A binder to the small ribosomal subunit protein mS41 from Kickxellaceae faced a problem of mixed chemistry. The target's sequence is rich in lysine and arginine, whose charges favor water, yet dotted with aromatic residues that favor burial. Any interface had to cover nonpolar surface while finding partners for the polar groups it took out of solvent.

Target sequence: MGQFDNPETFLKTIGRGCEKFAEKFKDWDHLFRVSSAAMKSDMGIGPKQRKWILMWTNKFRLGINPYLIQTSKKHTMKRSERLARAKRRRHD

Starting nanobody: DVQLVESGGGLVQPGGSLRLSCAASESIFRNYLMAWYRQGPGEQRELVAVINVNGYTLYADSVKGRFTISRDNAKNMVYLLMSNLRPEDTAVYYCNRLGSGPWGQGTQVTVSS

All structures and binding effects described here were inferred by computation, and none was observed in an experiment. Residues are numbered sequentially along each chain, not by an antibody scheme, and every substitution was in the binder. The starting nanobody, which the model could not place reliably on the target, was the first running best.

The first step changed leucine 33 in CDR1 and leucine 98 in CDR3 to aspartate. The predicted binding call was a loss. Neither design had a dependable pose, so no contacts explained it, although burying a carboxylate generally costs more than burying a leucine. The start remained the running best.

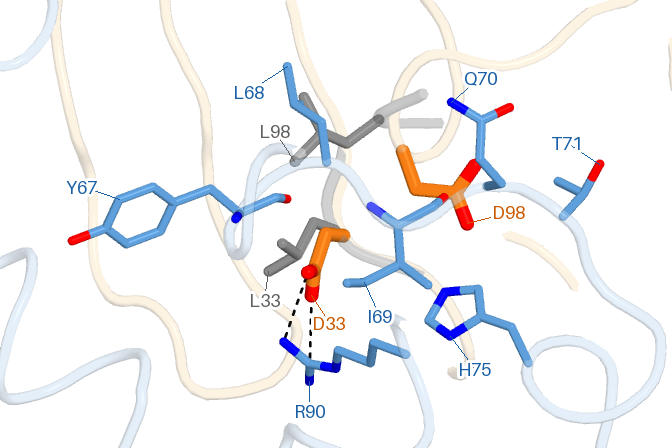
Leucines 33 and 98 to aspartate near target Tyr67, Leu68 and Ile69, with the old binder laid onto the new pose; old side chains are gray, new ones orange and target residues blue. In every panel, a dashed line is a polar contact in that particular model; the description keeps to bonds found in a majority of the models.

The second step changed leucine 58 in CDR2 to methionine and glycine 99 in CDR3 to lysine. The computed outcome was no real change in binding. Methionine preserved a nonpolar side chain and lysine added a charge, but placement stayed uncertain and neither was kept.

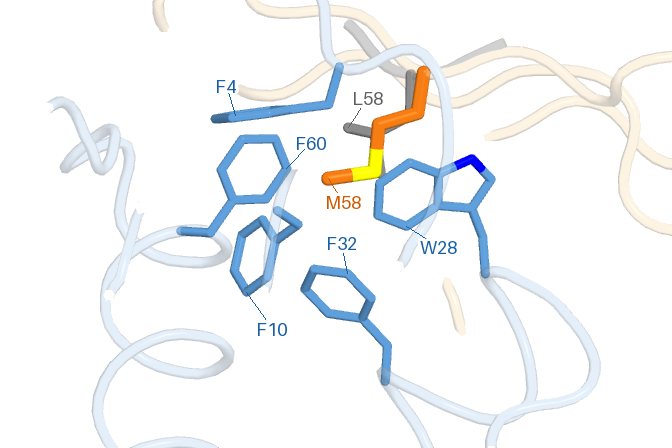
Leucine 58 to methionine, with target Phe4, Trp28, Phe32 and Phe60.

With leucine 58 to phenylalanine and glycine 99 to proline, the binder was predicted to hold the target more loosely. A rigid ring or a constrained CDR3 backbone could have been responsible, but there were no reliable contacts to consult. The pair was dropped.

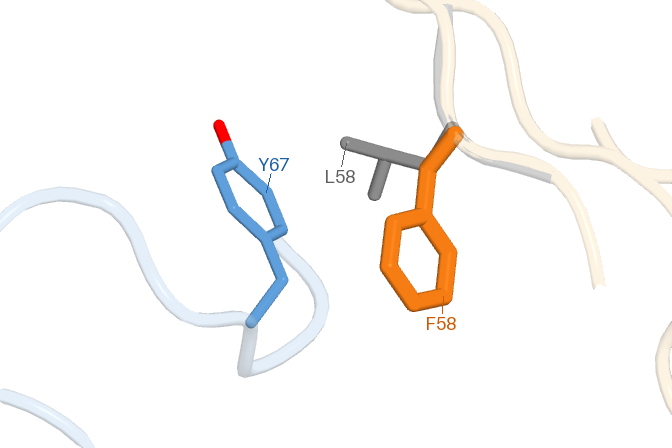
Leucine 58 to phenylalanine near target Tyr67, with the old binder laid onto the new pose.

Next came tyrosine 56 to phenylalanine in CDR2 and glycine 99 to alanine, which left the modelled complex about as stable as before. Removing a hydroxyl and adding a methyl did not settle the binder's position, and the start was retained.

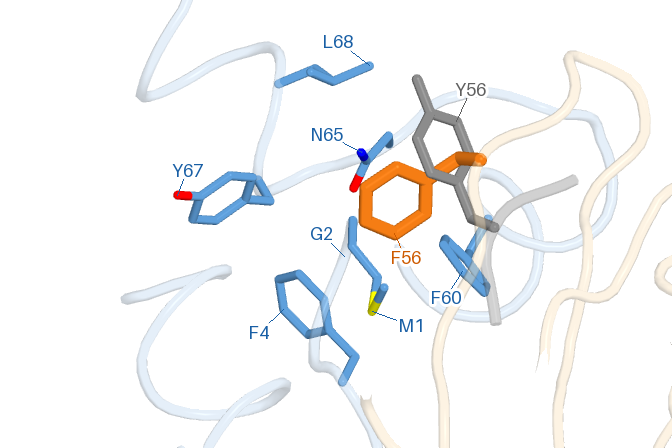
Tyrosine 56 to phenylalanine, with target Gly2, Phe4, Phe60 and Asn65.

The fifth step changed asparagine 54 to histidine and tyrosine 56 to glutamate. Per the model, this probably lowered affinity. CDR2 had exchanged an amide for an imidazole and an aromatic ring for a charge, but without a trustworthy pose the cause stayed open. Both were discarded.

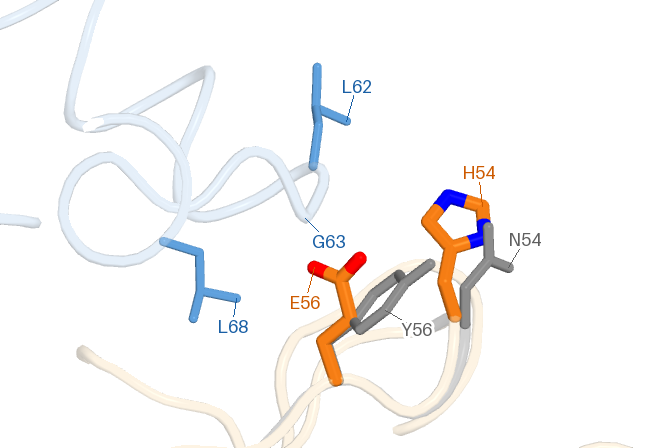
Asparagine 54 to histidine and tyrosine 56 to glutamate near target Leu62, Gly63 and Leu68, with the old binder laid onto the new pose.

For tyrosine 56 to methionine with leucine 98 to phenylalanine, the predicted call was a gain. A well-defined pose now appeared. Binder Met56 lay against the target's Gly2, Phe4, Phe60 and Asn65, while binder Phe98 rested on the target's helical Asp29 and Phe32. Flexible methionine plausibly fitted between the target's N-terminal loop and a helix, and phenylalanine offered a ring to an aromatic neighbor. Their shares could not be separated, and both entered the running best.

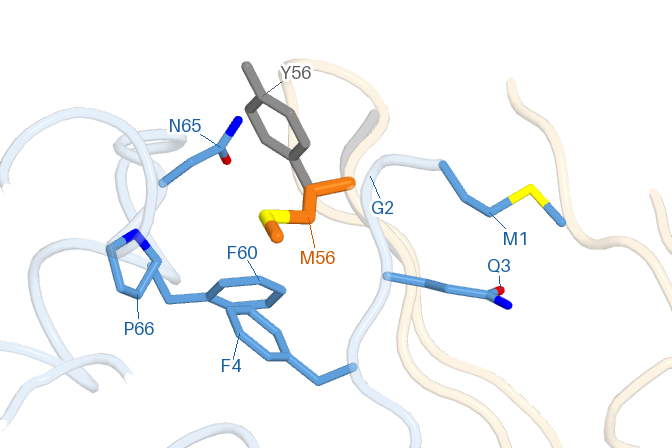
Tyrosine 56 to methionine, with target Gly2, Phe4, Phe60 and Asn65.

The seventh step returned methionine 56 to tyrosine and changed serine 100 in CDR3 to alanine. The computed outcome was a loss of binding, and the pose became uncertain again. Binder Ser100 had only grazed the target's Arg33, whereas Met56 had been well surrounded, so losing methionine was the likelier cause, though this was not isolated. Met56 and Ser100 stayed.

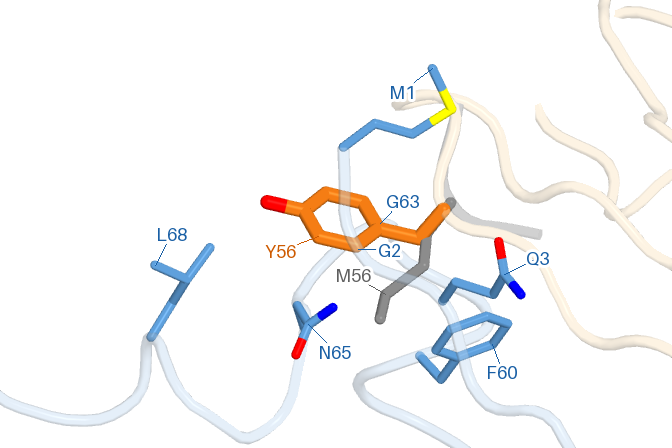
Methionine 56 to tyrosine, with target Gly2, Gln3, Phe60 and Asn65.

With leucine 33 to serine and threonine 57 to arginine in CDR2, the binder was predicted to hold the target far more tightly. Leu33 had leaned on the target's Phe60 and Arg61; the smaller Ser33 instead hydrogen-bonded to the backbone of that arginine. Thr57 had hydrogen-bonded to the target's Gly2 alone. Arg57 kept the backbone-to-backbone link with Gly2, extended it to the target's Phe4, and lay along the target's Met1 and Gln3.

Elsewhere, binder Asn52 gained a hydrogen bond to target Asn65, and binder Met56 reached target Gln3. These changes suggested closer seating of CDR2, with strand-like pairing to the target's N-terminus. Neither substitution could be credited alone, and both were carried forward.

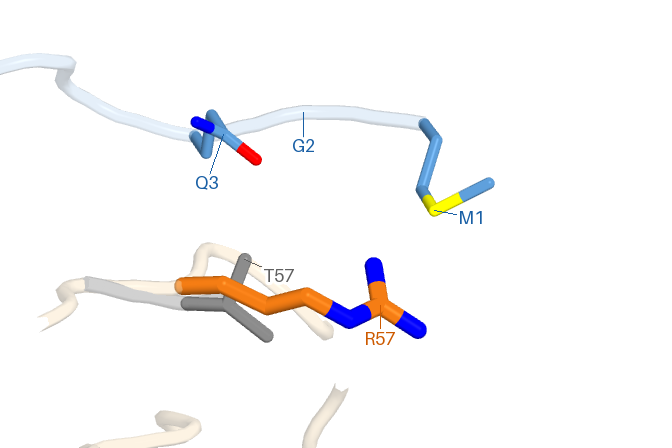
Threonine 57 to arginine, with target Met1, Gly2 and Gln3.

The ninth step changed asparagine 52 to arginine and tyrosine 59 to glycine, both in CDR2, and greatly destabilized the modelled complex. Asn52 had sat against the target's Phe60 and Gly63, hydrogen-bonding to the Phe60 backbone and to Asn65. Tyr59 had touched target Gln3 and bonded through its backbone to target Trp28. Arginine may have been too long for the amide's niche, and glycine may have loosened the strand. No reliable pose survived, and the pair was rejected.

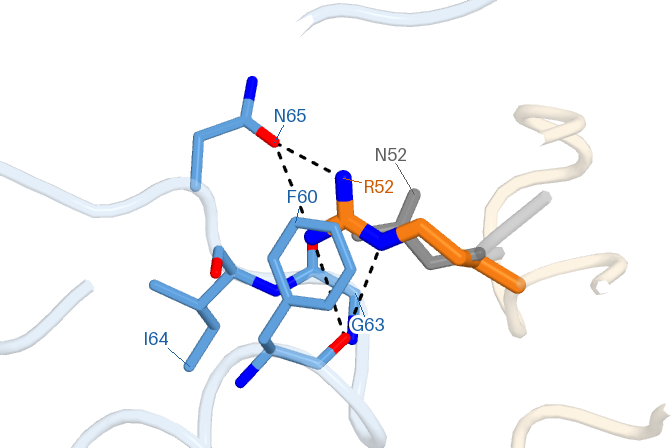
Asparagine 52 to arginine, with target Phe60, Gly63 and Asn65.

Arginine 57 to asparagine with leucine 58 to tyrosine probably lowered affinity sharply, according to the model. Leu58 had nestled among the target's Phe4, Trp28, Phe32 and Phe60, an aromatic cluster that might poorly accommodate a larger ring bearing a hydroxyl. Asparagine also lacked arginine's reach along the target's N-terminus. The pose was no longer dependable, and the running best stood.

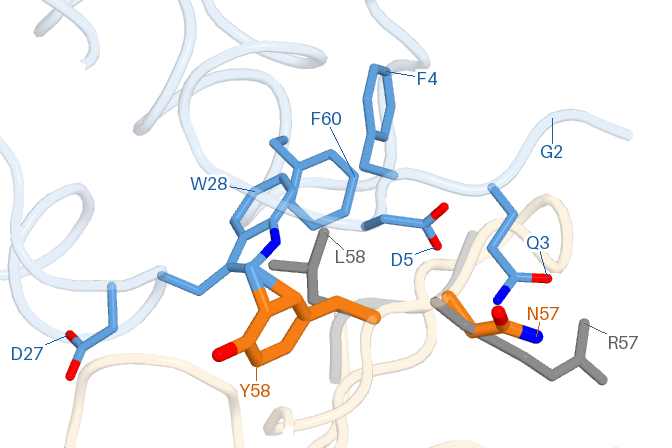
Arginine 57 to asparagine and leucine 58 to tyrosine, with target Gly2, Phe4, Trp28 and Phe60.

For valine 50 to threonine in CDR2 with glycine 99 to arginine, the predicted call was a large loss. Val50 had only brushed target Phe60, and Gly99 target Arg61, so those contacts hardly explained why the pose was lost. A hydroxyl beside an aromatic ring, or a positive charge beside Arg61, might have been unfavorable. Neither was kept.

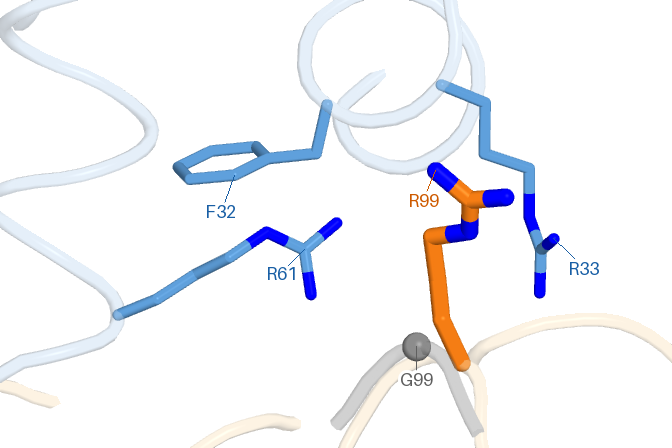
Glycine 99 to arginine near target Phe32, Arg33 and Arg61, with the variant laid onto the earlier design's pose.

The twelfth step changed asparagine 52 to tyrosine and arginine 57 to glutamine. The computed outcome was a large loss of binding, with no settled pose. Tyrosine probably could not reproduce the short amide's bonds to target Phe60 and Asn65, while glutamine shortened the side chain lying along target Met1 and Gln3. Both were dropped.

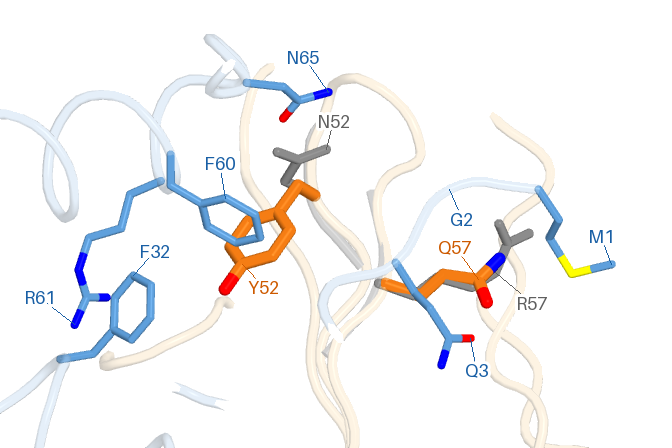
Asparagine 52 to tyrosine and arginine 57 to glutamine near target Met1, Gln3, Phe60 and Asn65, with the variant laid onto the earlier design's pose.

With asparagine 52 to histidine and glycine 99 to valine, the binder was predicted to hold far more loosely and could not be placed reliably. Histidine can form hydrogen bonds, but its ring may have crowded the space by target Phe60 and Gly63. Valine could also have restricted CDR3. Each replacement of Asn52 had been larger and had accompanied a steep predicted loss, though always alongside another substitution. The running best was unchanged.

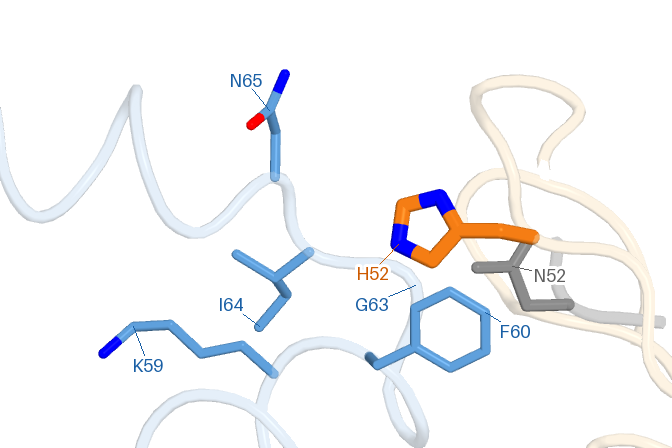
Asparagine 52 to histidine, with target Phe60, Gly63 and Asn65.

Methionine 34 to leucine in CDR1 with glycine 55 to aspartate in CDR2 stabilized the modelled complex. Position 34 had no persistent target contact before or after, and Asp55 merely skimmed target Gly2, as glycine had. The contacts did not explain the gain, which may have arisen within the binder's own structure. Both substitutions joined the running best.

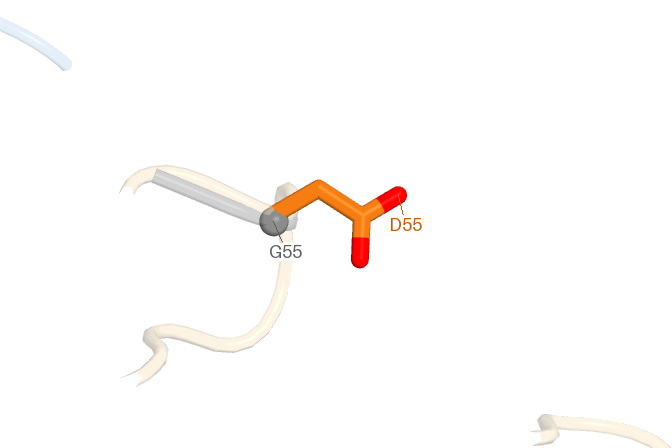
Glycine 55 to aspartate, with no target residue close enough to be drawn.

Per the model, aspartate 55 to asparagine with tyrosine 59 to phenylalanine probably did not alter affinity. Asn55 still skimmed target Gly2, and Phe59 preserved both the contact with target Gln3 and the backbone bond to target Trp28. The charge at 55 and the hydroxyl at 59 therefore seemed dispensable, but the running best kept Asp55 and Tyr59.

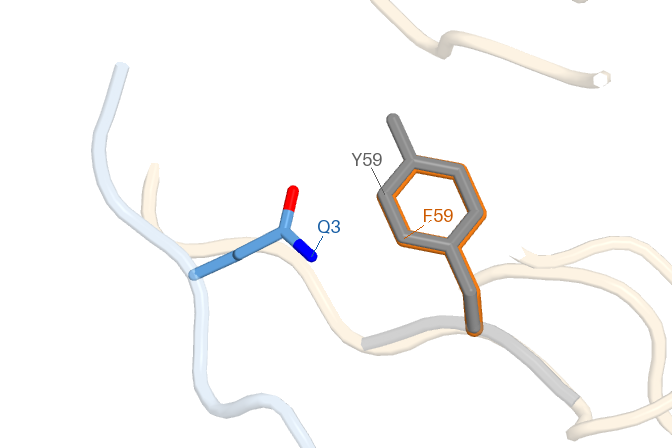
Tyrosine 59 to phenylalanine, with target Gln3.

For valine 53 to phenylalanine in CDR2 with leucine 58 to tryptophan, the predicted call was a large loss. Val53 had lightly touched the target's Leu62 and Gly63, while Leu58 had occupied the aromatic cluster. Both replacements added bulk, and the pose became unreliable. Overfilling the cluster would fit the predicted losses that accompanied phenylalanine and tyrosine at 58, though none was tested alone. The pair was rejected.

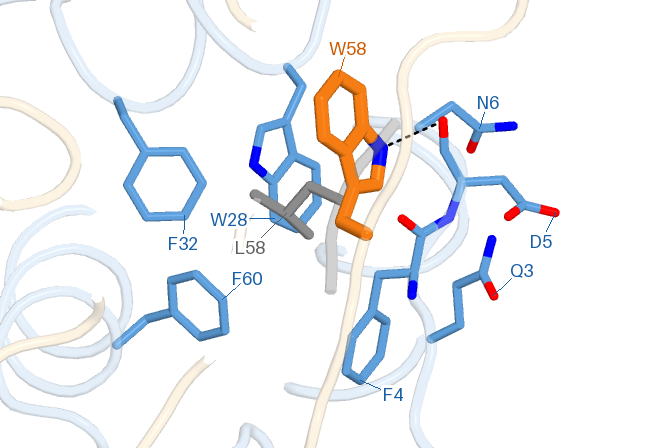
Leucine 58 to tryptophan, with target Phe4, Trp28, Phe32 and Phe60.

The best design overall came from the fourteenth step and carried Ser33, Leu34, Asp55, Met56, Arg57 and Phe98. It was predicted to bind far better than the start, through a well-defined interface.

Final nanobody: DVQLVESGGGLVQPGGSLRLSCAASESIFRNYSLAWYRQGPGEQRELVAVINVNDMRLYADSVKGRFTISRDNAKNMVYLLMSNLRPEDTAVYYCNRFGSGPWGQGTQVTVSS

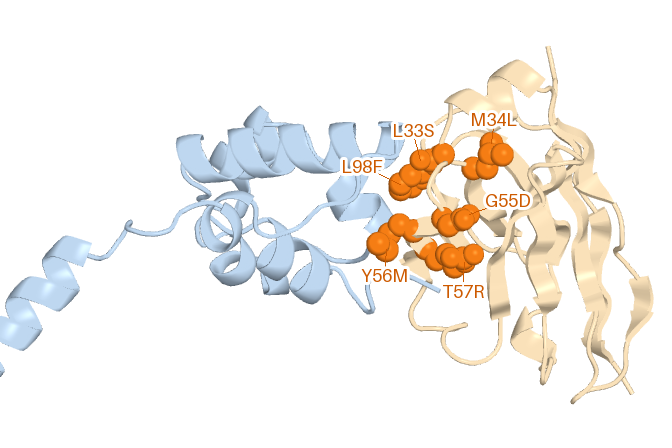
The whole final complex, with the target pale blue, the binder pale orange and side chains that differ from the start as orange spheres.

For this target, the predictions favored an interface carried mainly by CDR2. Nonpolar contact came from a medium-sized aliphatic residue at binder position 58, among target Phe4, Trp28, Phe32 and Phe60, and a flexible methionine at 56. Binder Phe98 met target Phe32 and Arg61, and framework Leu47 lay against target Trp28 and Asp29. Arginine at 57 accompanied backbone pairing with target Gly2 and Phe4, while either tyrosine or phenylalanine served at 59.

Small polar side chains were favored against the target's backbone: binder Ser33 at Arg61, Asn52 at Phe60 and Asn54 at Gly63, with framework Lys64 reaching the backbone of target Asp5. With the caution that every substitution came in a pair, the predictions argued against larger residues at 52, aromatic rings at 58, shorter side chains at 57, glycine at 59, and proline, valine or arginine at 99.